# Substitutions in an antibody Fv against a HicB-like antitoxin

The target is a bacterial HicB-like antitoxin domain-containing protein.

Target sequence: MKLSVVLERSEEGGYSVFVPSLPGCISEGETKEEALENIREAIQLYLEPVEDDMGFGPNAEIAELAL

Starting Fv, numbered sequentially along each of its VH and VL chains: VH: EVQLVESGGGLVQPGGSLRLSCAASGFTSKILPENWVRQAPGKGLEWVGEISNRINGYTTHYAESVKGRFTISRDDSKNSLYLQMNSLKTEDTAVYYCARWSPPFQVHTSKRSQEVPWGQGTTVTVSS VL: DIVMTQTPLSLSVTPGQPASISCKSSQSLQFARGRYYLNWVLQKPGQSPQRLIYEASNRASGVPDRFSGSGSGTDFTLKISRVEAEDVGVYYCMQTLRLATFGQGTKLEIK

A model of the two together, with the target as the first chain:
């Protein structure tokens, strides 16, 4: 799966990076390379399911989709 | 050197207003939420509120005890965080700190951003 | 709001002895597999708060290795393997998963 990211250079140096398709998924780095590495980790955390699921109702069904 | 410095505290009467500032130096992070935390004399730490970053729309959240009376803003061009306090009560008497930490959808940031020391605080006294 | 409950609220320890502080949250603090938004903060007398532990078990820079954090889900523990005089102060657990909240604090004193 490929996701687009947006890099923005800070006036004070370094980069902010965010994922337009994942609201709230944002990171930063001192260099482009660092920012891209950090956002990759942020994406993985953003998409990783939480093991402790206390919120599903009795009629809920879990299904998996390959993308 | 990473440093947060609070200012603007003072003595004010109930019903009055004050505006606190937090200046950051040595920082380059623009993405961490910025927080206000207070500590009344002889009491524990109490979270006051937060403000997100530009990308996340500068969204704010407040503790119920201050909602409607306090307003958080930030100015990224000045590396500054503000707390406007209106309709002050004696219960608002406290040392006020600014602080940063990683939010839930984080978001790996630089180590410097994750290890920011708390500032020294600024004292607000609300009394008649 | 996520309620954070610390026990004990006060602790008197002979120097060189271990200390243990418990923190319970009203909801799971998990944000990713095996990762929790639970922090420990120390406020020494007359000083600003300082970060000790982040993500339940990671020591902040400069924190001595006699401090360790553990726990998962809703139950967390801070341990000091050998208490020293400089460790006096108030210890707070703090969750940062949603709208940060603090425990009541645990005052550590030297006996």
């Amino acid at each position: 799966m490929k996701l687009s990211v947006v890099l923005e250079r800070s006036e004070e140096g370094g980069y902010s990076v965010f994922v337009p398709s994942l609201p709230g998924c944002i990171s930063e780095g001192e260099t482009k390379e660092e920012a891209l590495e950090n956002i990759r980790e942020a994406i993985q955390l953003y998409l990783e399911p939480v093991e402790d699921d206390m919120g599903f109702g009795p009629n809920a069904e879990i299904a998996e989709l390959a993308l | 050197e990473v440093q947060l410095v609070e200012s603007g505290g003072g003595l004010v009467q109930p019903g009055g207003s004050l505006r606190l500032s937090c200046a950051a130096s040595g920082f380059t992070s623009k993405i961490l939420p910025e927080n206000w935390v207070r500590q009344a004399p002889g009491k524990g730490l109490e979270w006051v509120g937060e403000i997100s970053n530009r990308i996340n729309g500068y969204t704010t959240h407040y503790a119920e005890s201050v909602k409607g009376r306090f307003t958080i803003s930030r100015d990224d061009s000045k590396n500054s965080l503000y707390l406007q306090m209106n309709s002050l009560k004696t219960e608002d008497t406290a040392v006020y700190y600014c602080a940063r930490w990683s939010p839930p959808f984080q978001v790996h940031t630089s180590k410097r951003s994750q290890e920011v020391p708390w500032g020294q605080g600024t004292t607000v006294t609300v009394s008649s | 709001d996520i309620v954070m409950t610390q026990t004990p609220l006060s602790l008197s320890v002979t120097p060189g002895q271990p200390a243990s502080i418990s923190c319970k949250s009203s909801q799971s603090l998990q944000f990713a597999r095996g990762r929790y938004y639970l922090n420990w903060v120390l406020q020494k007398p007359g000083q600003s708060p300082q970060r000790l532990i982040y993500e339940a078990s990671n020591r902040a820079s400069g924190v001595p290795d006699r401090f360790s954090g553990s726990g998962s889900g809703t139950d967390f523990t801070l341990k000091i393997s050998r208490v020293e005089a400089e460790d006096v102060g108030v210890y707070y657990c703090m969750q940062t998963l949603r709208l940060a909240t603090f425990g009541q604090g645990t005052k550590l004193e030297i006996k």

All structures and binding outcomes here are computed predictions, not measurements.

## Trial 1: VL R33K and R98Y

Problem: Is any binding penalty predicted from VL R33K with R98Y?

Solution: None, and no bonus either. Neither the start nor this variant, altered in CDR-L1 and CDR-L3, can be placed reliably on the target, so there are no contacts to compare. The start remains the incumbent.

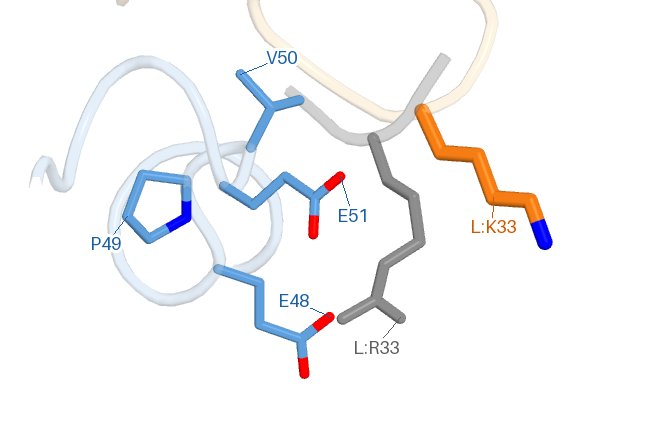
VL R33K near target Glu48 and Val50, with the old side chain gray, the new one orange and target residues blue. Dashes in these pictures mark polar contacts in a single prediction; a bond that most other predictions lack is treated as absent in the text.

## Trial 2: VL R33K

Problem: Should VL R33K alone bind worse than the incumbent?

Solution: No, it is predicted to bind about as well. Lysine preserves the positive charge in CDR-L1, and the binding mode is still uncertain. The incumbent stays.

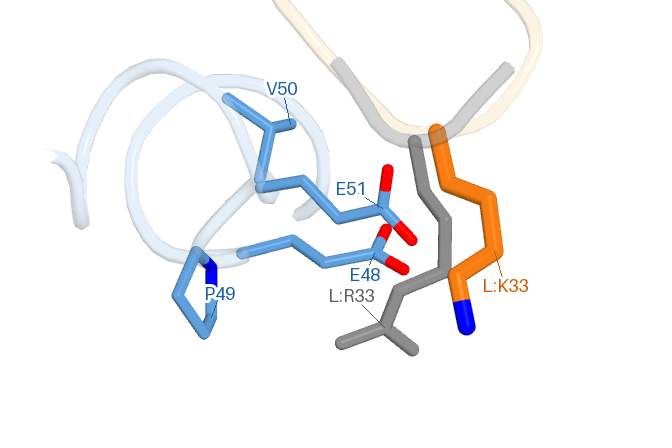
VL R33K near target Glu48, Pro49, Val50 and Glu51.

## Trial 3: VH N56S, VL F31Y and VL R33K

Problem: Do VH N56S, VL F31Y and VL R33K together disrupt association?

Solution: No, predicted association is promoted, and all three enter the incumbent. A credible binding mode now emerges. VH Ser56 in CDR-H2 grazes target Ile26, while CDR-L1 brushes a target loop: VL Tyr31 at Val50, and VL Lys33 at Glu48 and Val50. Such faint contacts hardly explain the gain. VL R33K made no difference alone, but the contributions here cannot be separated.

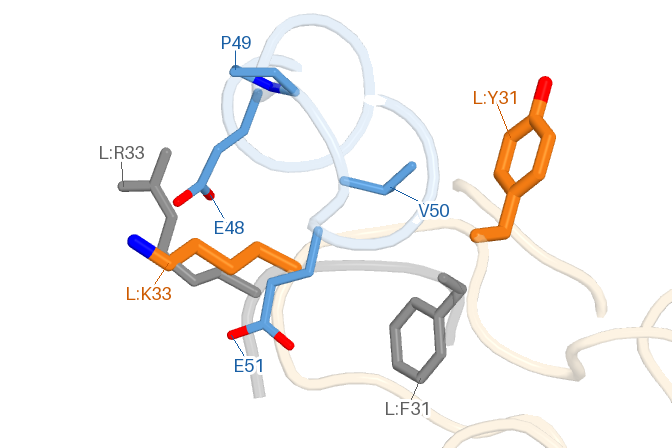
VL R33K and F31Y near target Glu48 and Val50.

## Trial 4: VH Q106F and H108S

Problem: Is the effect of VH Q106F with H108S on predicted affinity positive, negative or null?

Solution: Positive, and both CDR-H3 substitutions are kept. VH Gln106 rests against target Ile26 only, whereas VH Phe106 covers Ile26, Ser27 and Glu28 of that strand. VH Ser108 gives up the histidine's packing and hydrogen bond with target Glu28, only skimming Glu28 and Asn38. Nearby, VH Ser110 and Lys111 gain hydrogen bonds to target Glu30, though VL Ser28 loses one to target Asp52. A broad ring and a smaller neighbor may together seat the loop better.

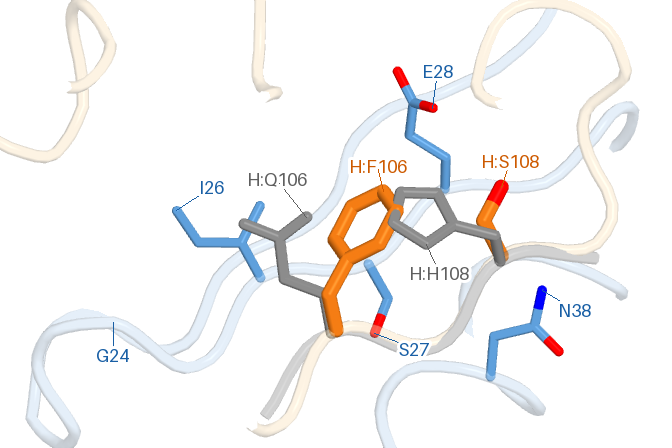
VH Q106F and H108S with target Ile26, Ser27, Glu28 and Asn38.

## Trial 5: VH P33L

Problem: Is there any binding penalty from VH P33L?

Solution: None; it is a predicted bonus and is carried forward. Neither proline nor leucine at this CDR-H1 position keeps contact with the target. However, VH Val107 trades a hydrogen bond to target Ser27 for a backbone-to-backbone bond with Ile26, and VH Ser108 settles against target Glu28. The effect seems indirect: removing a rigid proline may let neighboring loops adjust.

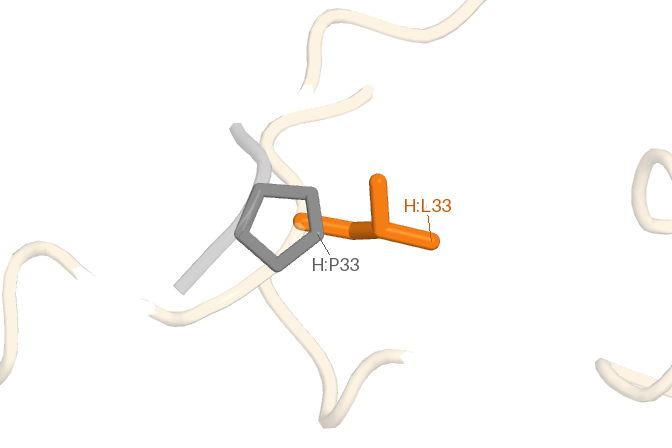
VH P33L, with no target residue close enough to draw.

## Trial 6: VH S56N and F106Q

Problem: Should the variant with VH S56N and F106Q bind worse than the incumbent?

Solution: Yes, far worse by prediction, so neither reversion is kept. VH residue 56 lightly touches target Gly24 and Ile26 either way. VH Gln106 still meets target Ile26 but no longer Ser27 or Glu28. VH Val107 also loses both backbone bonds to that strand, and VH Phe105 leaves target Leu45. This points toward the missing ring, although the substitutions are not tested separately.

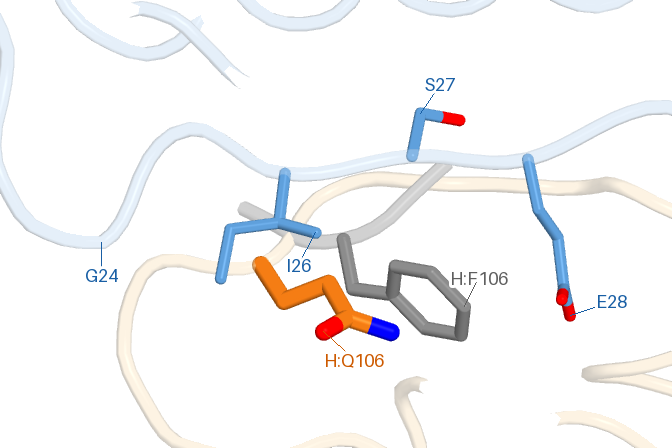
VH F106Q with target Gly24, Ile26, Ser27 and Glu28.

## Trial 7: VH I31R and S108Y

Problem: Does VH I31R with S108Y disrupt association?

Solution: Yes, predicted association is severely disrupted, and the incumbent stands. Beforehand, VH Ile31 lies against target Ile26 and Glu28, and VH Ser108 against Glu28. The variant has no dependable placement, so new contacts cannot be read. A long, charged arginine or a bulky tyrosine may fit poorly beside this strand.

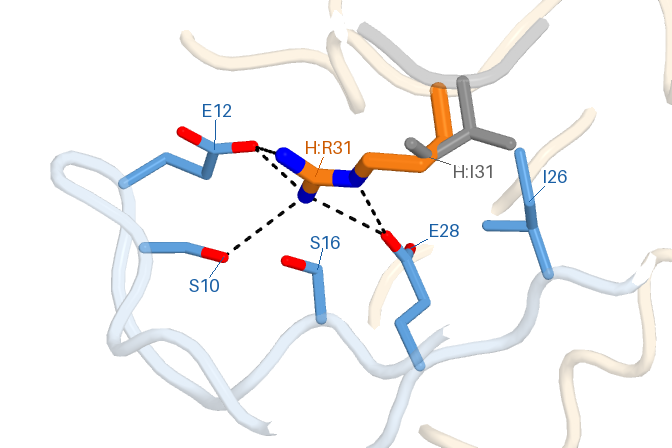
VH I31R with target Ser16, Ile26 and Glu28.

## Trial 8: VH K30R

Problem: Does VH K30R raise predicted affinity, lower it or leave it alone?

Solution: It leaves it about the same and is not adopted. VH Lys30 in CDR-H1 has no lasting target contact, while arginine forms a salt bridge with target Glu11. The attraction may be offset by the cost of ordering the side chain and displacing water.

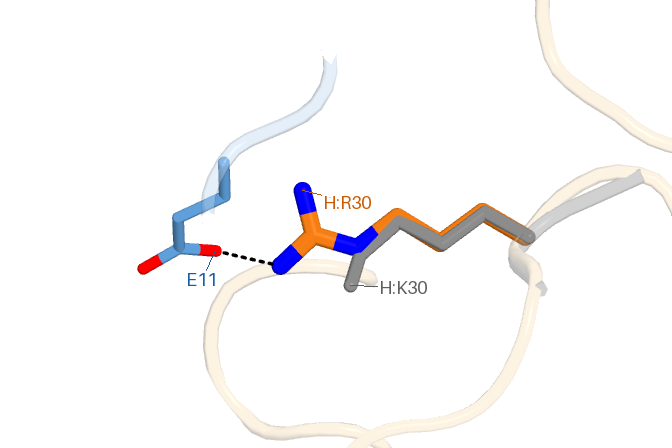
VH K30R with target Glu11.

## Trial 9: VH V107A and VL S28I

Problem: Do VH V107A and VL S28I carry a binding penalty?

Solution: Yes, a large predicted penalty, and both are dropped. VH Ala107 still sits against Asn38, Glu41 and Ala42 of the target helix, but its backbone pairing with target Ile26 and Glu28 gives way to a bond to Ser27. VH Thr109 also unpairs from target Glu28. VL Ile28 leans on target Asp53, where serine only grazed Asp52. Branched valine favors extended backbones and may hold CDR-H3 in register, but the VL substitution could share responsibility.

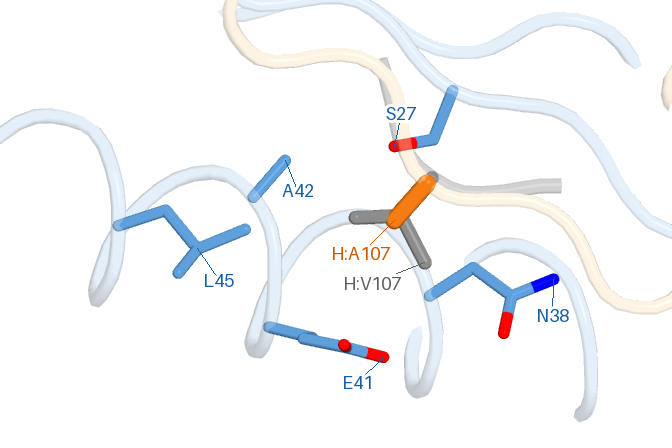
VH V107A with target Ser27, Asn38, Glu41 and Ala42.

## Trial 10: VH R54N, S56N and V107F

Problem: Should we expect weaker binding from VH R54N, S56N and V107F together?

Solution: Yes, predicted binding is far weaker, so the incumbent remains. VH Asn54, short and neutral, loses the arginine's salt bridge to target Glu8, and VH Asn56 brushes only target Gly24. VH Phe107 keeps the helix contacts, yet both it and VH Thr109 lose their backbone pairing with the target strand. The resemblance to the alanine variant suggests that valine's shape matters, though neither trial isolates it.

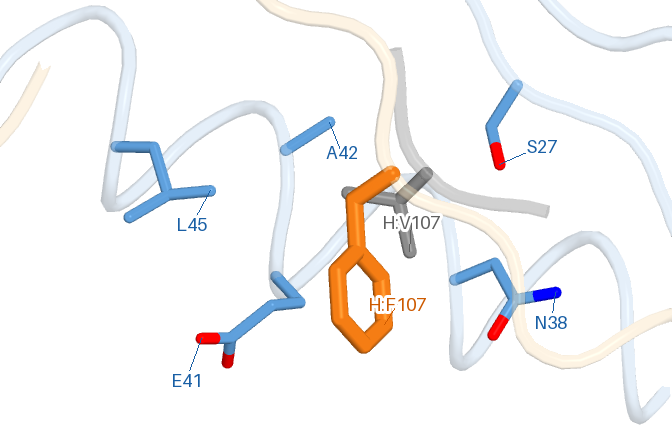
VH V107F with target Ser27, Asn38, Glu41 and Ala42.

## Trial 11: VH S108T, VH S113T and VL A32V

Problem: Is association disrupted by VH S108T, VH S113T and VL A32V?

Solution: Yes, modelled association weakens, and none is retained. VH Thr108 only skims target Glu28 and Asn38, where serine packed against Glu28. VH Thr113 preserves the hydrogen bond to target Glu28, and VL Val32 makes firmer contact with target Leu45. However, VH Arg112 loses its salt bridge to target Glu28 and its hydrogen bond to Ser10. The added bulk may disturb this polar network.

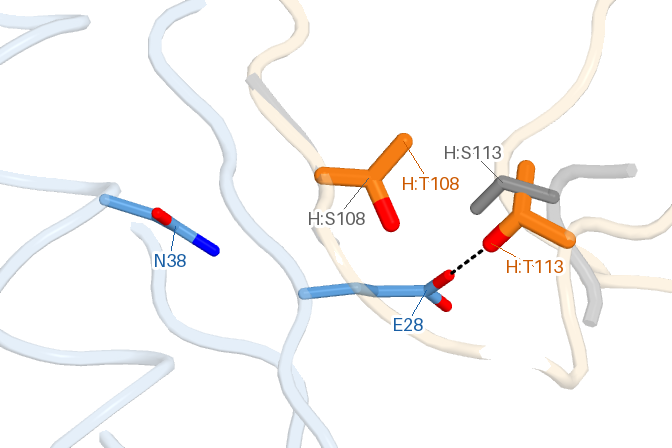
VH S108T and S113T with target Glu28 and Asn38.

## Trial 12: VH S102P

Problem: Is the computed effect of VH S102P on affinity positive, negative or null?

Solution: Essentially null, so serine stays. Neither residue engages the target consistently, and this part of CDR-H3 apparently tolerates proline's restricted backbone.

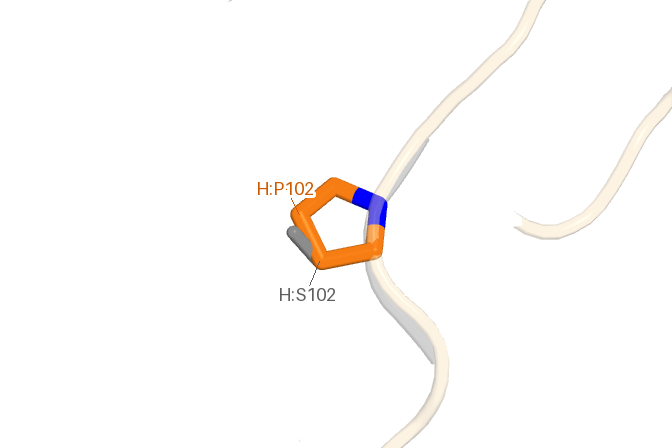
VH S102P, with no target residue near enough to show.

## Trial 13: VL L99G

Problem: Does VL L99G cost any predicted binding?

Solution: No, and it adds none, so the incumbent is unchanged. This CDR-L3 position has no stable target contact with either residue. New packing elsewhere, including VH Arg112 on target Glu12 and VL Arg35 on target Leu45, brings no net benefit.

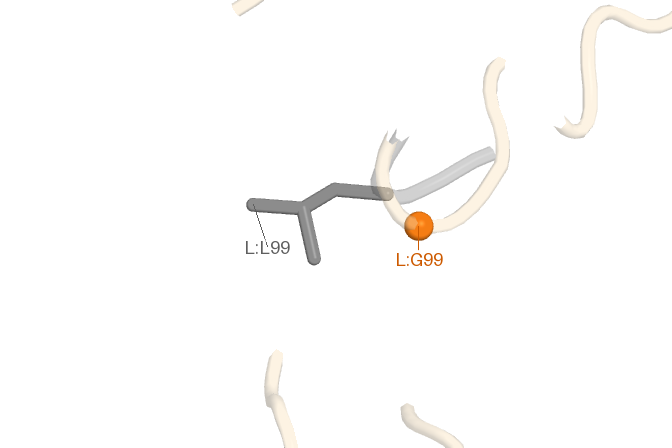
VL L99G, with no target residue within drawing range.

## Trial 14: VH I55S and T109N

Problem: Should VH I55S with T109N bind less well than the incumbent?

Solution: Yes, predicted binding is much worse, and both are discarded. VH Ser55 keeps contact with target Phe18 but loses Ile26, a natural partner for hydrophobic isoleucine. VH Thr109 pairs with the backbone of target Glu28 and hydrogen-bonds to Glu34 and Asn38, whereas asparagine merely grazes those two helix residues. Reduced hydrophobic packing, the broken link between strand and helix, or both could explain the drop.

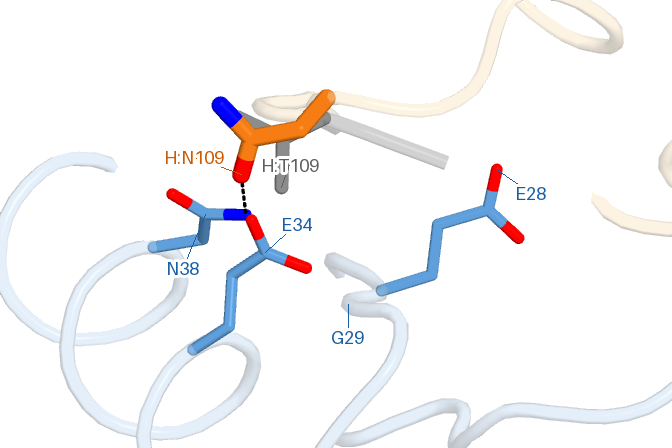
VH T109N with target Glu28, Gly29, Glu34 and Asn38.

## Trial 15: VL Y31S

Problem: Does VL Y31S disrupt association?

Solution: Yes, predicted association suffers, so tyrosine stays. In the incumbent, VL Tyr31 rests on Leu45 of the target helix, while serine scarcely reaches Leu45 and Glu48. VH Val107 also loses its backbone bond with target Ile26. The ring probably covers the leucine and helps steady the wider interface.

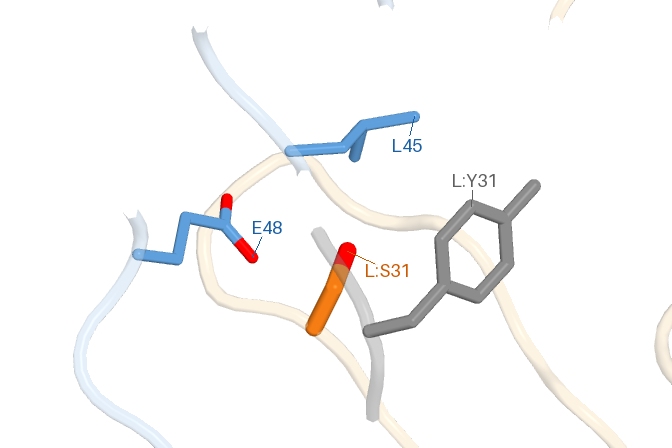
VL Y31S with target Leu45 and Glu48, the old binder laid onto the new pose.

## The final design and what the target favors

The best design carries VH P33L, N56S, Q106F and H108S with VL F31Y and R33K. It is predicted to bind far better than the start, with moderate confidence in its interface.

Final sequence: VH: EVQLVESGGGLVQPGGSLRLSCAASGFTSKILLENWVRQAPGKGLEWVGEISNRISGYTTHYAESVKGRFTISRDDSKNSLYLQMNSLKTEDTAVYYCARWSPPFFVSTSKRSQEVPWGQGTTVTVSS VL: DIVMTQTPLSLSVTPGQPASISCKSSQSLQYAKGRYYLNWVLQKPGQSPQRLIYEASNRASGVPDRFSGSGSGTDFTLKISRVEAEDVGVYYCMQTLRLATFGQGTKLEIK

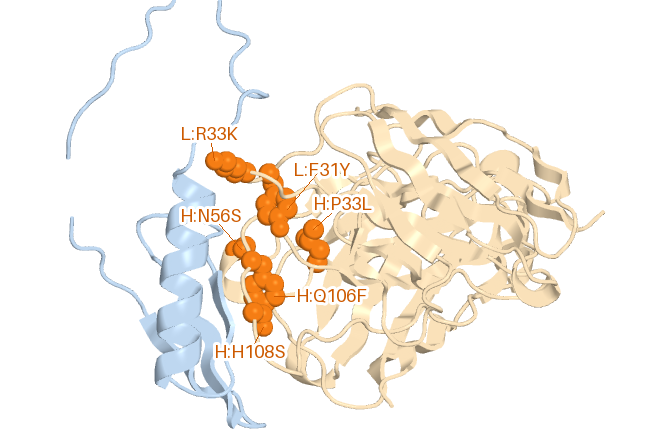
The final complex, with the target pale blue, the binder pale orange and side chains that differ from the start as orange spheres.

The predictions favor a CDR-H3 whose backbone pairs with the target strand at Ile26 and Glu28. Compact, branched VH Val107 and Thr109 supply that pairing while reaching the target helix, valine by packing and threonine also by hydrogen bonds. Leucine is preferred to proline at VH 33, apparently as indirect support.

The favored nonpolar contacts are VH Ile31, Ile55 and Phe106 around target Ile26, and aromatic VH Phe105 and VL Tyr31 on target Leu45. Basic side chains meet the target's glutamates: VH Arg54 at Glu8, VH Arg112 at Glu28 and VL Arg35 at Glu41. Small, polar VH Ser108, Ser110 and Ser113 fit around target Glu28 and Glu30. Most of these preferences rest on modelled contacts or combined substitutions.

The predictions argue against shrinking VL Tyr31 to serine and, less directly, against enlarging VH Ser108, replacing VH Val107 or Thr109, or making the residues around target Ile26 polar. An extra peripheral contact, even a salt bridge, need not improve predicted binding.